Substitutions in a nanobody against a glutaredoxin

Target, a glutaredoxin from Betaproteobacteria: MAESSRARPRFTVYSRAYCHLCDDMLEALEALRGEAGFDFEAVDVDADPVLESRFGEFVPVLMHGERELARGRLDSSLVRAYLRDFG

Starting nanobody: QVQLQESGGGSVQAGGSLRLSCVASGSTSNIYNMDWYRQAPGKQRELVAGILIDGTTKYGDFVKGRFTISRDNAKNTVYLQMDSLKPEDTAVYYCAARTLIGYRLSPRYWGHGTQVTVSS

Computed backbone of the complex, before any changes:
């Protein structure tokens, strides 16, 4: 299957300065990265008004492209299930 | 790419004052914020104060006006003025920073910590 040979998915965490839940999600993702096949990056929603309008009141928001995987708190079992189906 | 060095810690009696300094070096042109955290034995690390590049500040609730964060951009230095110190302020104080390039945040950079001890 062509999808089984894809590169590791890269997730985006929409976050904000001085956000405890954002810090918690980033720490959880860093820990999960050690056992699961993905990369991620943090994005500051306040650096772009489009991002702030879309995500600002909901941070942290975990996305893969346009697909929302989680918001608020990370459920690592949902991420693991997503990774199984993804590839 | 950013190194942080704290100074100014020490011992003081309750009611006293200390001024902490943190100097950033390395790739400092993209610094987004510089913050102070603290951690007492057996407790979680908590935000004391932070300052964004635009000057916006944030304080932990326990500060209650006793501490003031300030910045000297020419020296890449952030300060924490701590007044009216209490024994419960005893902790290791850490400087932290992130960089921002476009909308992408770096992982947090940490200093080594400086001990603050407040005796009653």
């Amino acid at each position: 299957m062509a999808e089984s040979s894809r590169a590791r998915p890269r997730f985006t965490v929409y976050s904000r300065a001085y956000c405890h839940l954002c810090d918690d999600m980033l720490e959880a993702l860093e820990a999960l990265r050690g056992e699961a096949g993905f990369d991620f990056e943090a994005v500051d929603v306040d650096a772009d008004p489009v991002l702030e309008s879309r995500f600002g009141e909901f941070v942290p928001v975990l996305m893969h492209g346009e697909r929302e995987l989680a918001r608020g708190r990370l459920d690592s079992s949902l991420v693991r299930a997503y990774l199984r189906d993804f590839g | 790419q950013v190194q942080l060095q704290e100074s100014g810690g020490g011992s003081v009696q309750a009611g006293g004052s200390l001024r902490l300094s943190c100097v950033a070096s390395g790739s400092t042109s993209n610094i987004y914020n510089m913050d102070w955290y603290r951690q007492a034995p057996g407790k979680q690390r908590e935000l004391v104060a932070g300052i964004l590049i635009d000057g916006t500040t944030k304080y932990g609730d326990f500060v209650k006006g006793r501490f003031t964060i300030s910045r000297d951009n020419a020296k890449n230095t952030v300060y924490l003025q701590m007044d009216s110190l209490k024994p419960e302020d005893t902790a290791v104080y850490y400087c932290a920073a992130r960089t921002l390039i476009g909308y992408r945040l770096s992982p947090r950079y940490w200093g080594h910590g400086t001990q603050v001890t407040v005796s009653s």

The site on the target spans a loop bearing Ala17 and Tyr18, the strand from Glu41 to Asp44, and nearby Ser15, Asp23, Leu26, Ala47, Asp48 and Leu51. The nanobody's CDR1 and CDR2 loops gather around Tyr18, while CDR3 runs along the strand. Residues are numbered sequentially along each chain, not by an antibody scheme.

All structures and binding effects here come from computation, and only experiments could confirm them. Each design is made from and compared with the reference, the best design so far, which at first is the starting nanobody. Substitutions are always in the nanobody.

1. Problem: What does L52N do in CDR2? Solution: It is predicted to diminish binding greatly. Leu52 rests against the target's Tyr18, and with asparagine there the complex has no reliable placement. A polar amide is probably a poor replacement for a hydrocarbon side chain beside that aromatic ring.

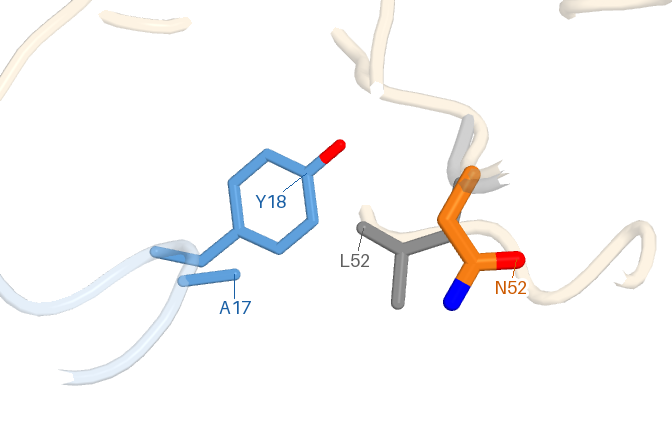
L52N overlaid on the reference pose near target Ala17 and Tyr18, with the old side chain gray, the new one orange and target residues blue. Dashes in these pictures mark polar contacts in a single prediction; the text goes by what most predictions agree on, which may be fewer bonds.

2. Problem: How do N33Y in CDR1 and I51F in CDR2 fare together? Solution: The pair is predicted to diminish binding sharply. Asn33 hydrogen-bonds to the target's Tyr18, as does the backbone of nanobody Ile51. The variant finds no dependable pose. Added rings may crowd the tyrosine, though neither substitution can be singled out.

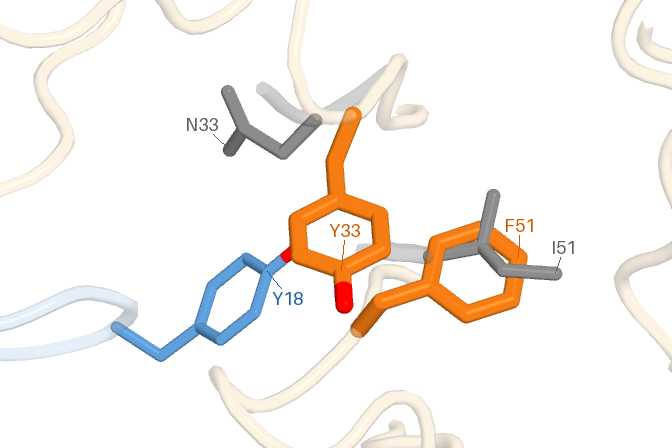
I51F and N33Y overlaid on the reference pose, with target Tyr18.

3. Problem: What happens when L52N is combined with L105I in CDR3? Solution: Binding is predicted to diminish steeply, and the pose becomes uncertain. In the reference, Leu105 lies against the target's Ala42 and Asp44 and forms a backbone hydrogen bond with Ala42. Since L52N alone already does comparable harm, this says little about isoleucine at 105.

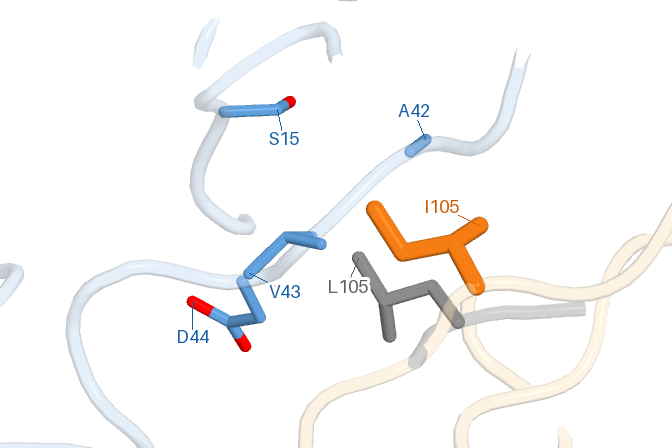
L105I with target Ser15, Ala42, Val43 and Asp44.

4. Problem: What is the effect of N33E alone? Solution: This substitution is predicted to diminish binding severely, leaving no trustworthy pose. Glutamate can accept a hydrogen bond, but it is longer than asparagine and negatively charged, so it may not reproduce Asn33's fit against the target's Tyr18.

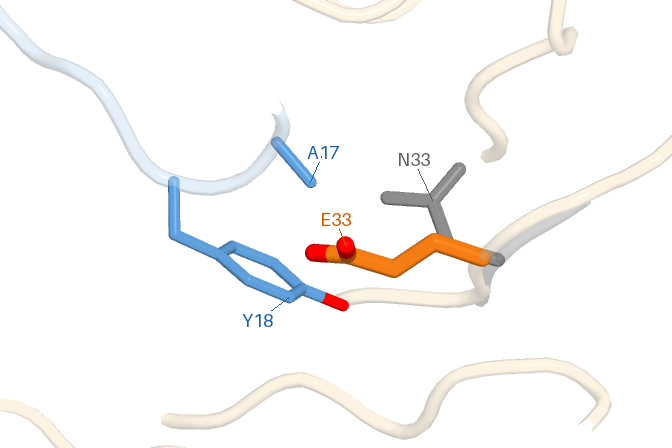
N33E overlaid on the reference pose, with target Ala17 and Tyr18.

5. Problem: How does Y103R in CDR3 compare with the reference? Solution: It is predicted to leave binding about the same, and is not kept. Like tyrosine, arginine contacts the target's Val43 and Leu51 and makes a backbone hydrogen bond with Asp44. It adds a salt bridge to Asp48, whose benefit may be offset by the cost of desolvating the charges and restraining a flexible side chain.

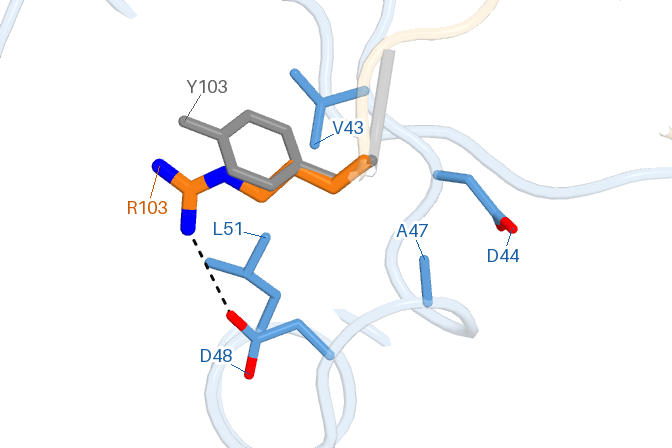
Y103R with target Val43, Asp44, Ala47, Asp48 and Leu51.

6. Problem: What follows from I53S and K58S, both in CDR2? Solution: Together they are predicted to boost binding, and this design becomes the reference. Position 53 has no consistent target contact before or after, and Ser58 touches the target's Tyr18 as lysine did. Nanobody Leu52, however, now also reaches the target's Ala17. Smaller side chains may let the loop settle closer, but the credit cannot be divided between them.

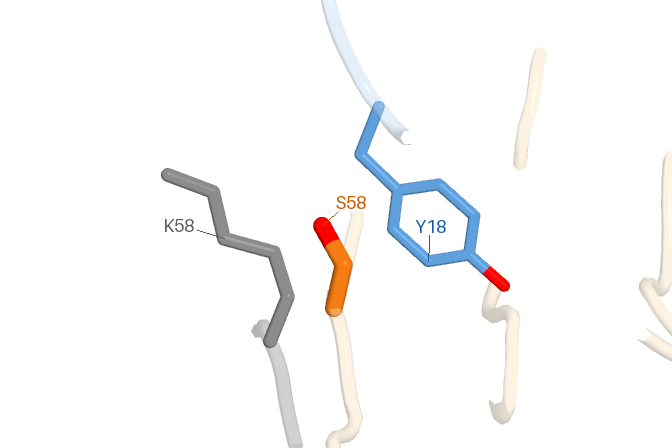
K58S beside target Tyr18.

7. Problem: What do D35S in CDR1 and R108K in CDR3 do together? Solution: They are predicted to diminish binding greatly, with no well-defined complex. Asp35 sits against the target's Tyr18 and hydrogen-bonds to it, while Arg108 forms a salt bridge with the target's Asp23. Serine is shorter and neutral, and lysine keeps the charge but changes its geometry. Either could be responsible.

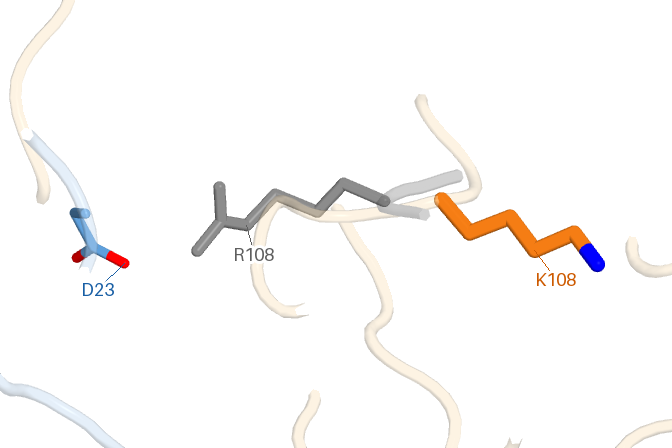
R108K overlaid on the reference pose, with target Asp23.

8. Problem: What is the effect of Y103V? Solution: Valine is predicted to boost binding, so it joins Ser53 and Ser58 in the reference. It keeps tyrosine's contacts with the target's Val43 and Leu51 and the backbone hydrogen bond with Asp44, and it also meets the target's Ala47. A compact, branched side chain plausibly suits this nonpolar patch better than the longer tyrosine or arginine, and valine also favors a strand-like backbone.

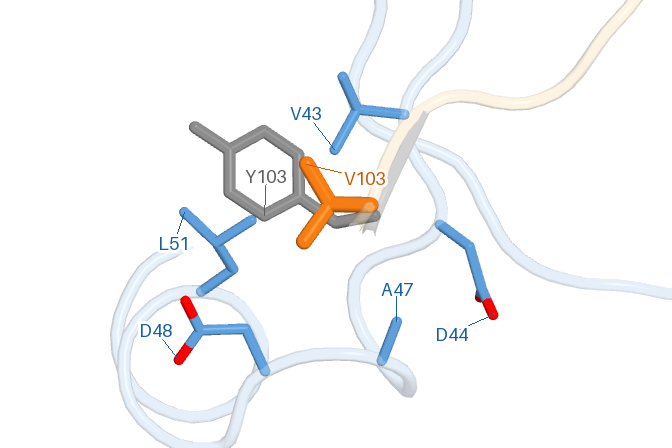
Y103V with target Val43, Asp44, Ala47, Asp48 and Leu51.

9. Problem: How does the nanobody respond to Y32R in CDR1 with L105I? Solution: Binding is predicted to diminish sharply, and no convincing pose emerges. Tyr32 lies against the target's Ala17 and Asp44 and hydrogen-bonds to Asp44, which nanobody Leu105 also touches. Arginine could in principle pair with that aspartate, but here its effect cannot be separated from the altered branching at 105.

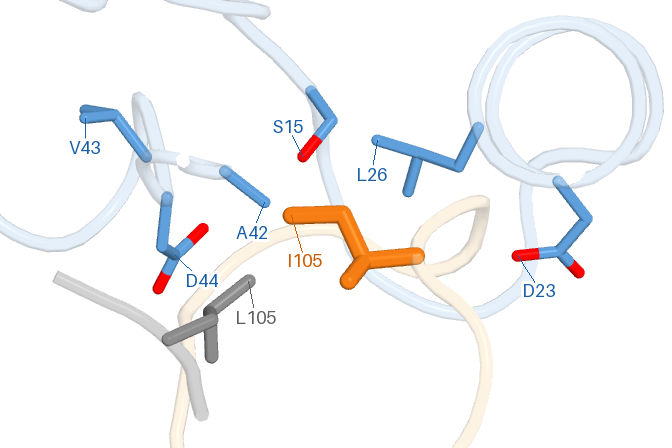
L105I overlaid on the reference pose, with target Ser15, Asp23, Leu26, Ala42, Val43 and Asp44.

10. Problem: What does R98Y do in CDR3? Solution: It is predicted to diminish binding severely. Arg98 only grazes the target's Leu26, and tyrosine grazes Leu26 and Asp23. The losses lie elsewhere: Asn33 no longer hydrogen-bonds to the target's Tyr18, Leu52 leaves Ala17, and the nanobody's framework Leu47, which touches Tyr18 in the reference, loses that contact. Arg98 may support the surrounding loops, since its own contact does not explain the drop.

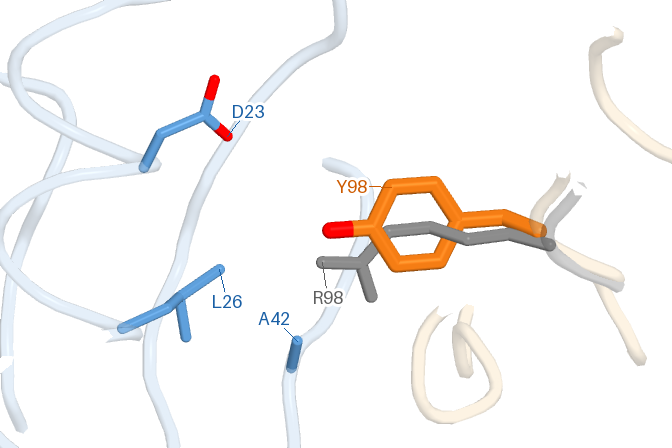
R98Y with target Asp23, Leu26 and Ala42.

11. Problem: What comes of pairing L52N with R108A? Solution: This design is predicted to diminish binding steeply, and cannot be placed with confidence. It replaces the leucine that now covers the target's Ala17 and Tyr18, and alanine cannot form Arg108's salt bridge to Asp23. L52N may be enough to account for the result, so the value of that bridge stays unknown.

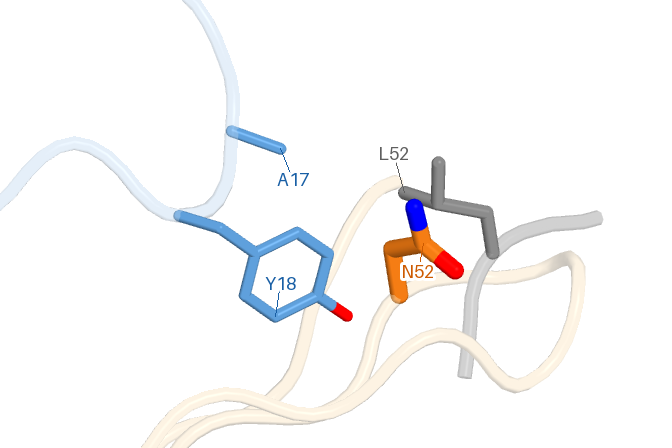
L52N with target Ala17 and Tyr18.

12. Problem: How do D35F and I51Y fare together? Solution: The pair is predicted to diminish binding greatly, without a settled pose. Phenylalanine cannot make Asp35's side-chain hydrogen bond to the target's Tyr18. Nanobody Ile51 bonds to Tyr18 through its backbone, which a bulkier side chain might displace. The separate effects are unresolved.

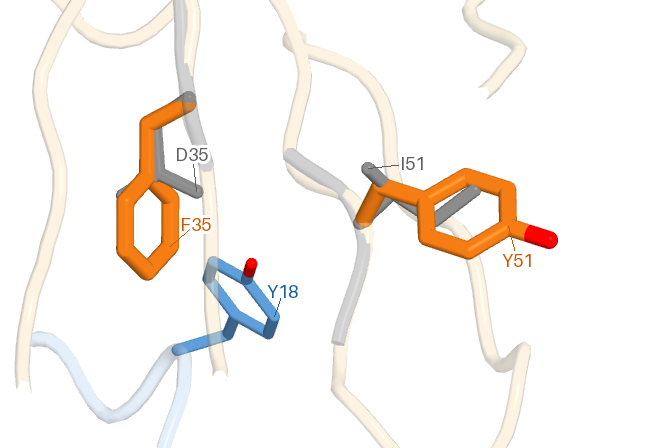
D35F and I51Y overlaid on the reference pose, with target Tyr18.

13. Problem: What happens with G102E and R104M in CDR3? Solution: Binding is predicted to diminish sharply, and the nanobody's position is no longer clear. Gly102 just brushes the target's Ala47, while Arg104 lies along the target's Glu41 and forms a salt bridge with it. Removing a positive charge and adding a negative one beside an acidic strand is probably unfavorable, and glycine's flexibility may matter too. Neither substitution is tested alone.

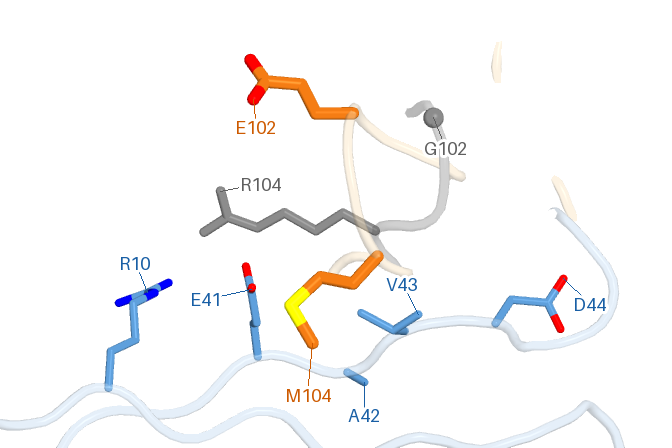
R104M and G102E overlaid on the reference pose, with target Arg10, Glu41, Ala42, Val43 and Asp44.

14. Problem: What is the effect of Y32M? Solution: It is predicted to leave binding essentially unchanged, and the reference keeps Tyr32. Methionine only skims the target's Ala17 and Asp44, the hydrogen bond to Asp44 disappears, and nanobody Leu52 loses touch with Ala17. These losses do not explain the even result, which suggests that tyrosine is not essential here.

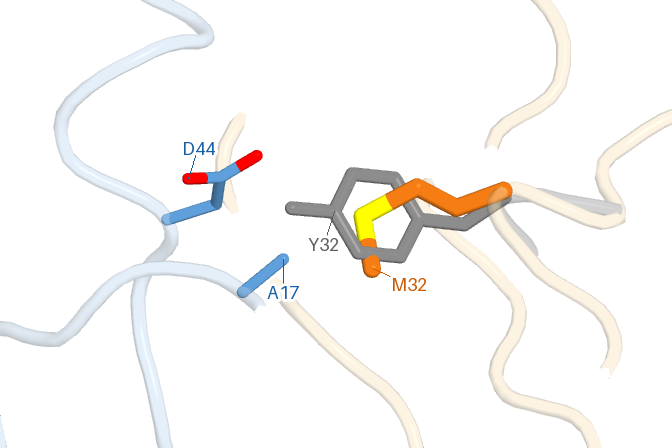
Y32M with target Ala17 and Asp44.

15. Problem: What does N33I do? Solution: Isoleucine is predicted to diminish binding severely. It cannot make asparagine's hydrogen bond to the target's Tyr18, and only brushes Ala17 and Tyr18. The nanobody shifts, so that Tyr32 no longer rests on the target's Ala17 and Asp44, nor Asp35 on Tyr18. Taken with N33E, this suggests that position 33 needs a small, neutral hydrogen-bonding group.

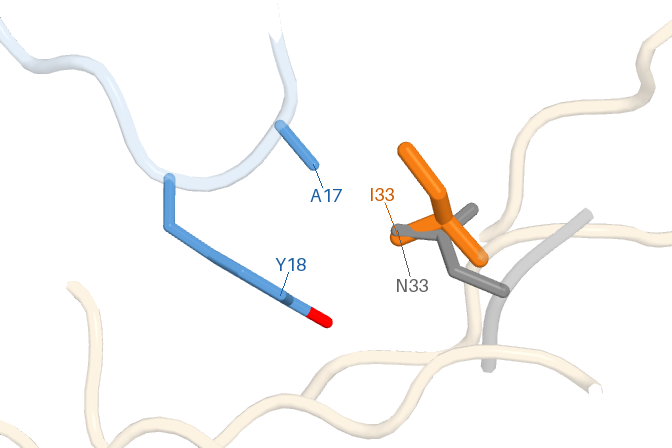
N33I with target Ala17 and Tyr18.

16. Problem: How does S58I compare with the reference? Solution: It is predicted to diminish binding, though less drastically than N33I. Isoleucine still contacts the target's Tyr18, but nanobody Leu52 loses the contact with Ala17 that appeared in design 6. That contact is also absent in the starting nanobody, with Lys58, so a small residue here may help CDR2 approach the target.

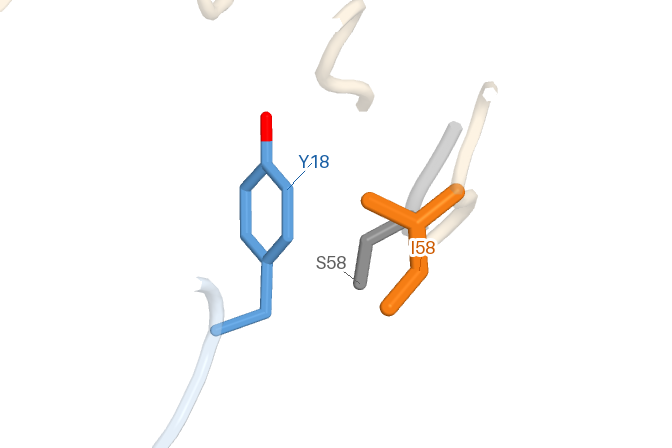
S58I beside target Tyr18.

17. Problem: What follows from L105Q? Solution: Binding is predicted to diminish greatly, and no credible pose remains. Glutamine could in principle keep the backbone hydrogen bond with the target's Ala42, so the likelier cause is the side chain. A polar amide replaces the leucine that fits against Ala42 and Asp44, suggesting that this spot favors hydrophobic packing.

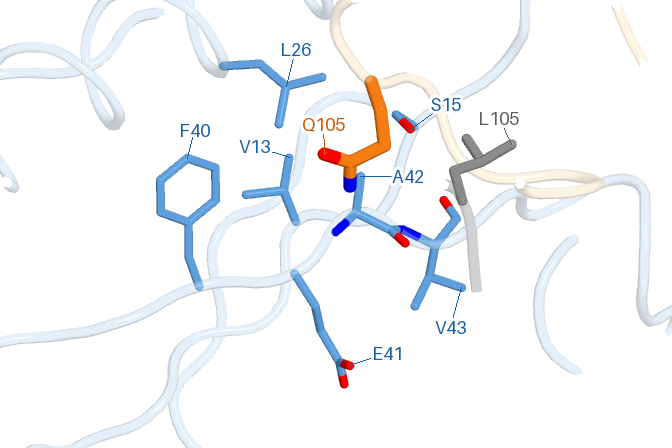
L105Q overlaid on the reference pose, with target Val13, Ser15, Leu26, Phe40, Glu41, Ala42 and Val43.

18. Problem: What is the effect of D35N? Solution: It is predicted to diminish binding steeply, leaving the pose undetermined. Asparagine nearly matches aspartate in size but lacks its charge, and may be a weaker acceptor for the hydroxyl of the target's Tyr18. A need for the carboxylate would also fit the paired designs carrying serine or phenylalanine here.

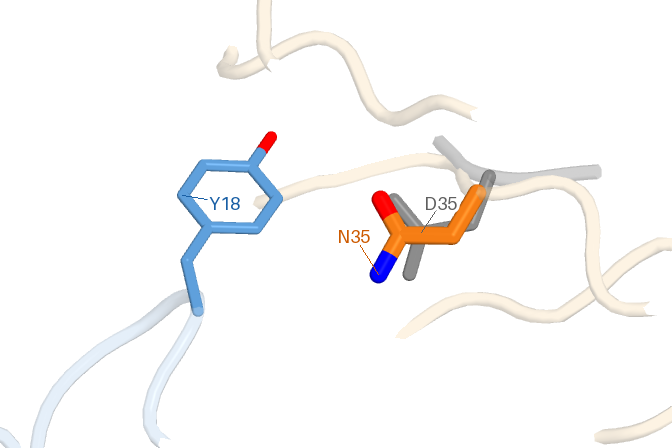
D35N overlaid on the reference pose, with target Tyr18.

The best design overall is design 8, which carries I53S, K58S and Y103V. It is predicted to boost binding greatly over the starting nanobody, although its modelled interface is only moderately certain.

Final nanobody: QVQLQESGGGSVQAGGSLRLSCVASGSTSNIYNMDWYRQAPGKQRELVAGILSDGTTSYGDFVKGRFTISRDNAKNTVYLQMDSLKPEDTAVYYCAARTLIGVRLSPRYWGHGTQVTVSS

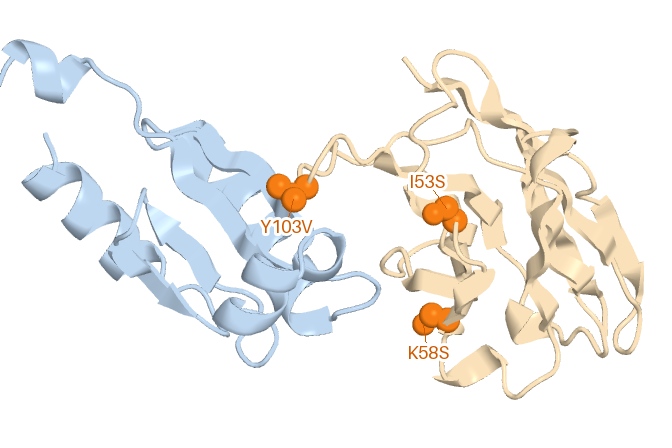
The whole final complex, with the target pale blue, the nanobody pale orange and the side chains that differ from the start as orange spheres.

The predictions favor a binder that closely surrounds the target's Tyr18. On the nanobody, that means Asn33 and Asp35 for side-chain hydrogen bonds, the backbone of Ile51 for another, and hydrophobic Leu52, with framework Leu47 alongside. Serine is preferred to isoleucine at 58, while Ser53 is supported only in combination with Ser58. Position 32 accepts tyrosine or methionine.

Along the target's strand, the predictions favor backbone pairing with Ala42 and Asp44, leucine at nanobody position 105, and a compact valine at 103 against the target's Val43, Ala47 and Leu51. Arg104 and Arg108 complement the target's Glu41 and Asp23 and are reasonable to keep, though neither is changed in isolation.

The substitutions to avoid, on these predictions, are polar amides in place of Leu52 or Leu105, any of the tested replacements for Asn33 or Asp35, and tyrosine in place of Arg98, despite how little that arginine touches the target. Adding aromatic rings around Tyr18 fares poorly in the pairs tested, and an extra salt bridge to the target's Asp48 brings no predicted gain.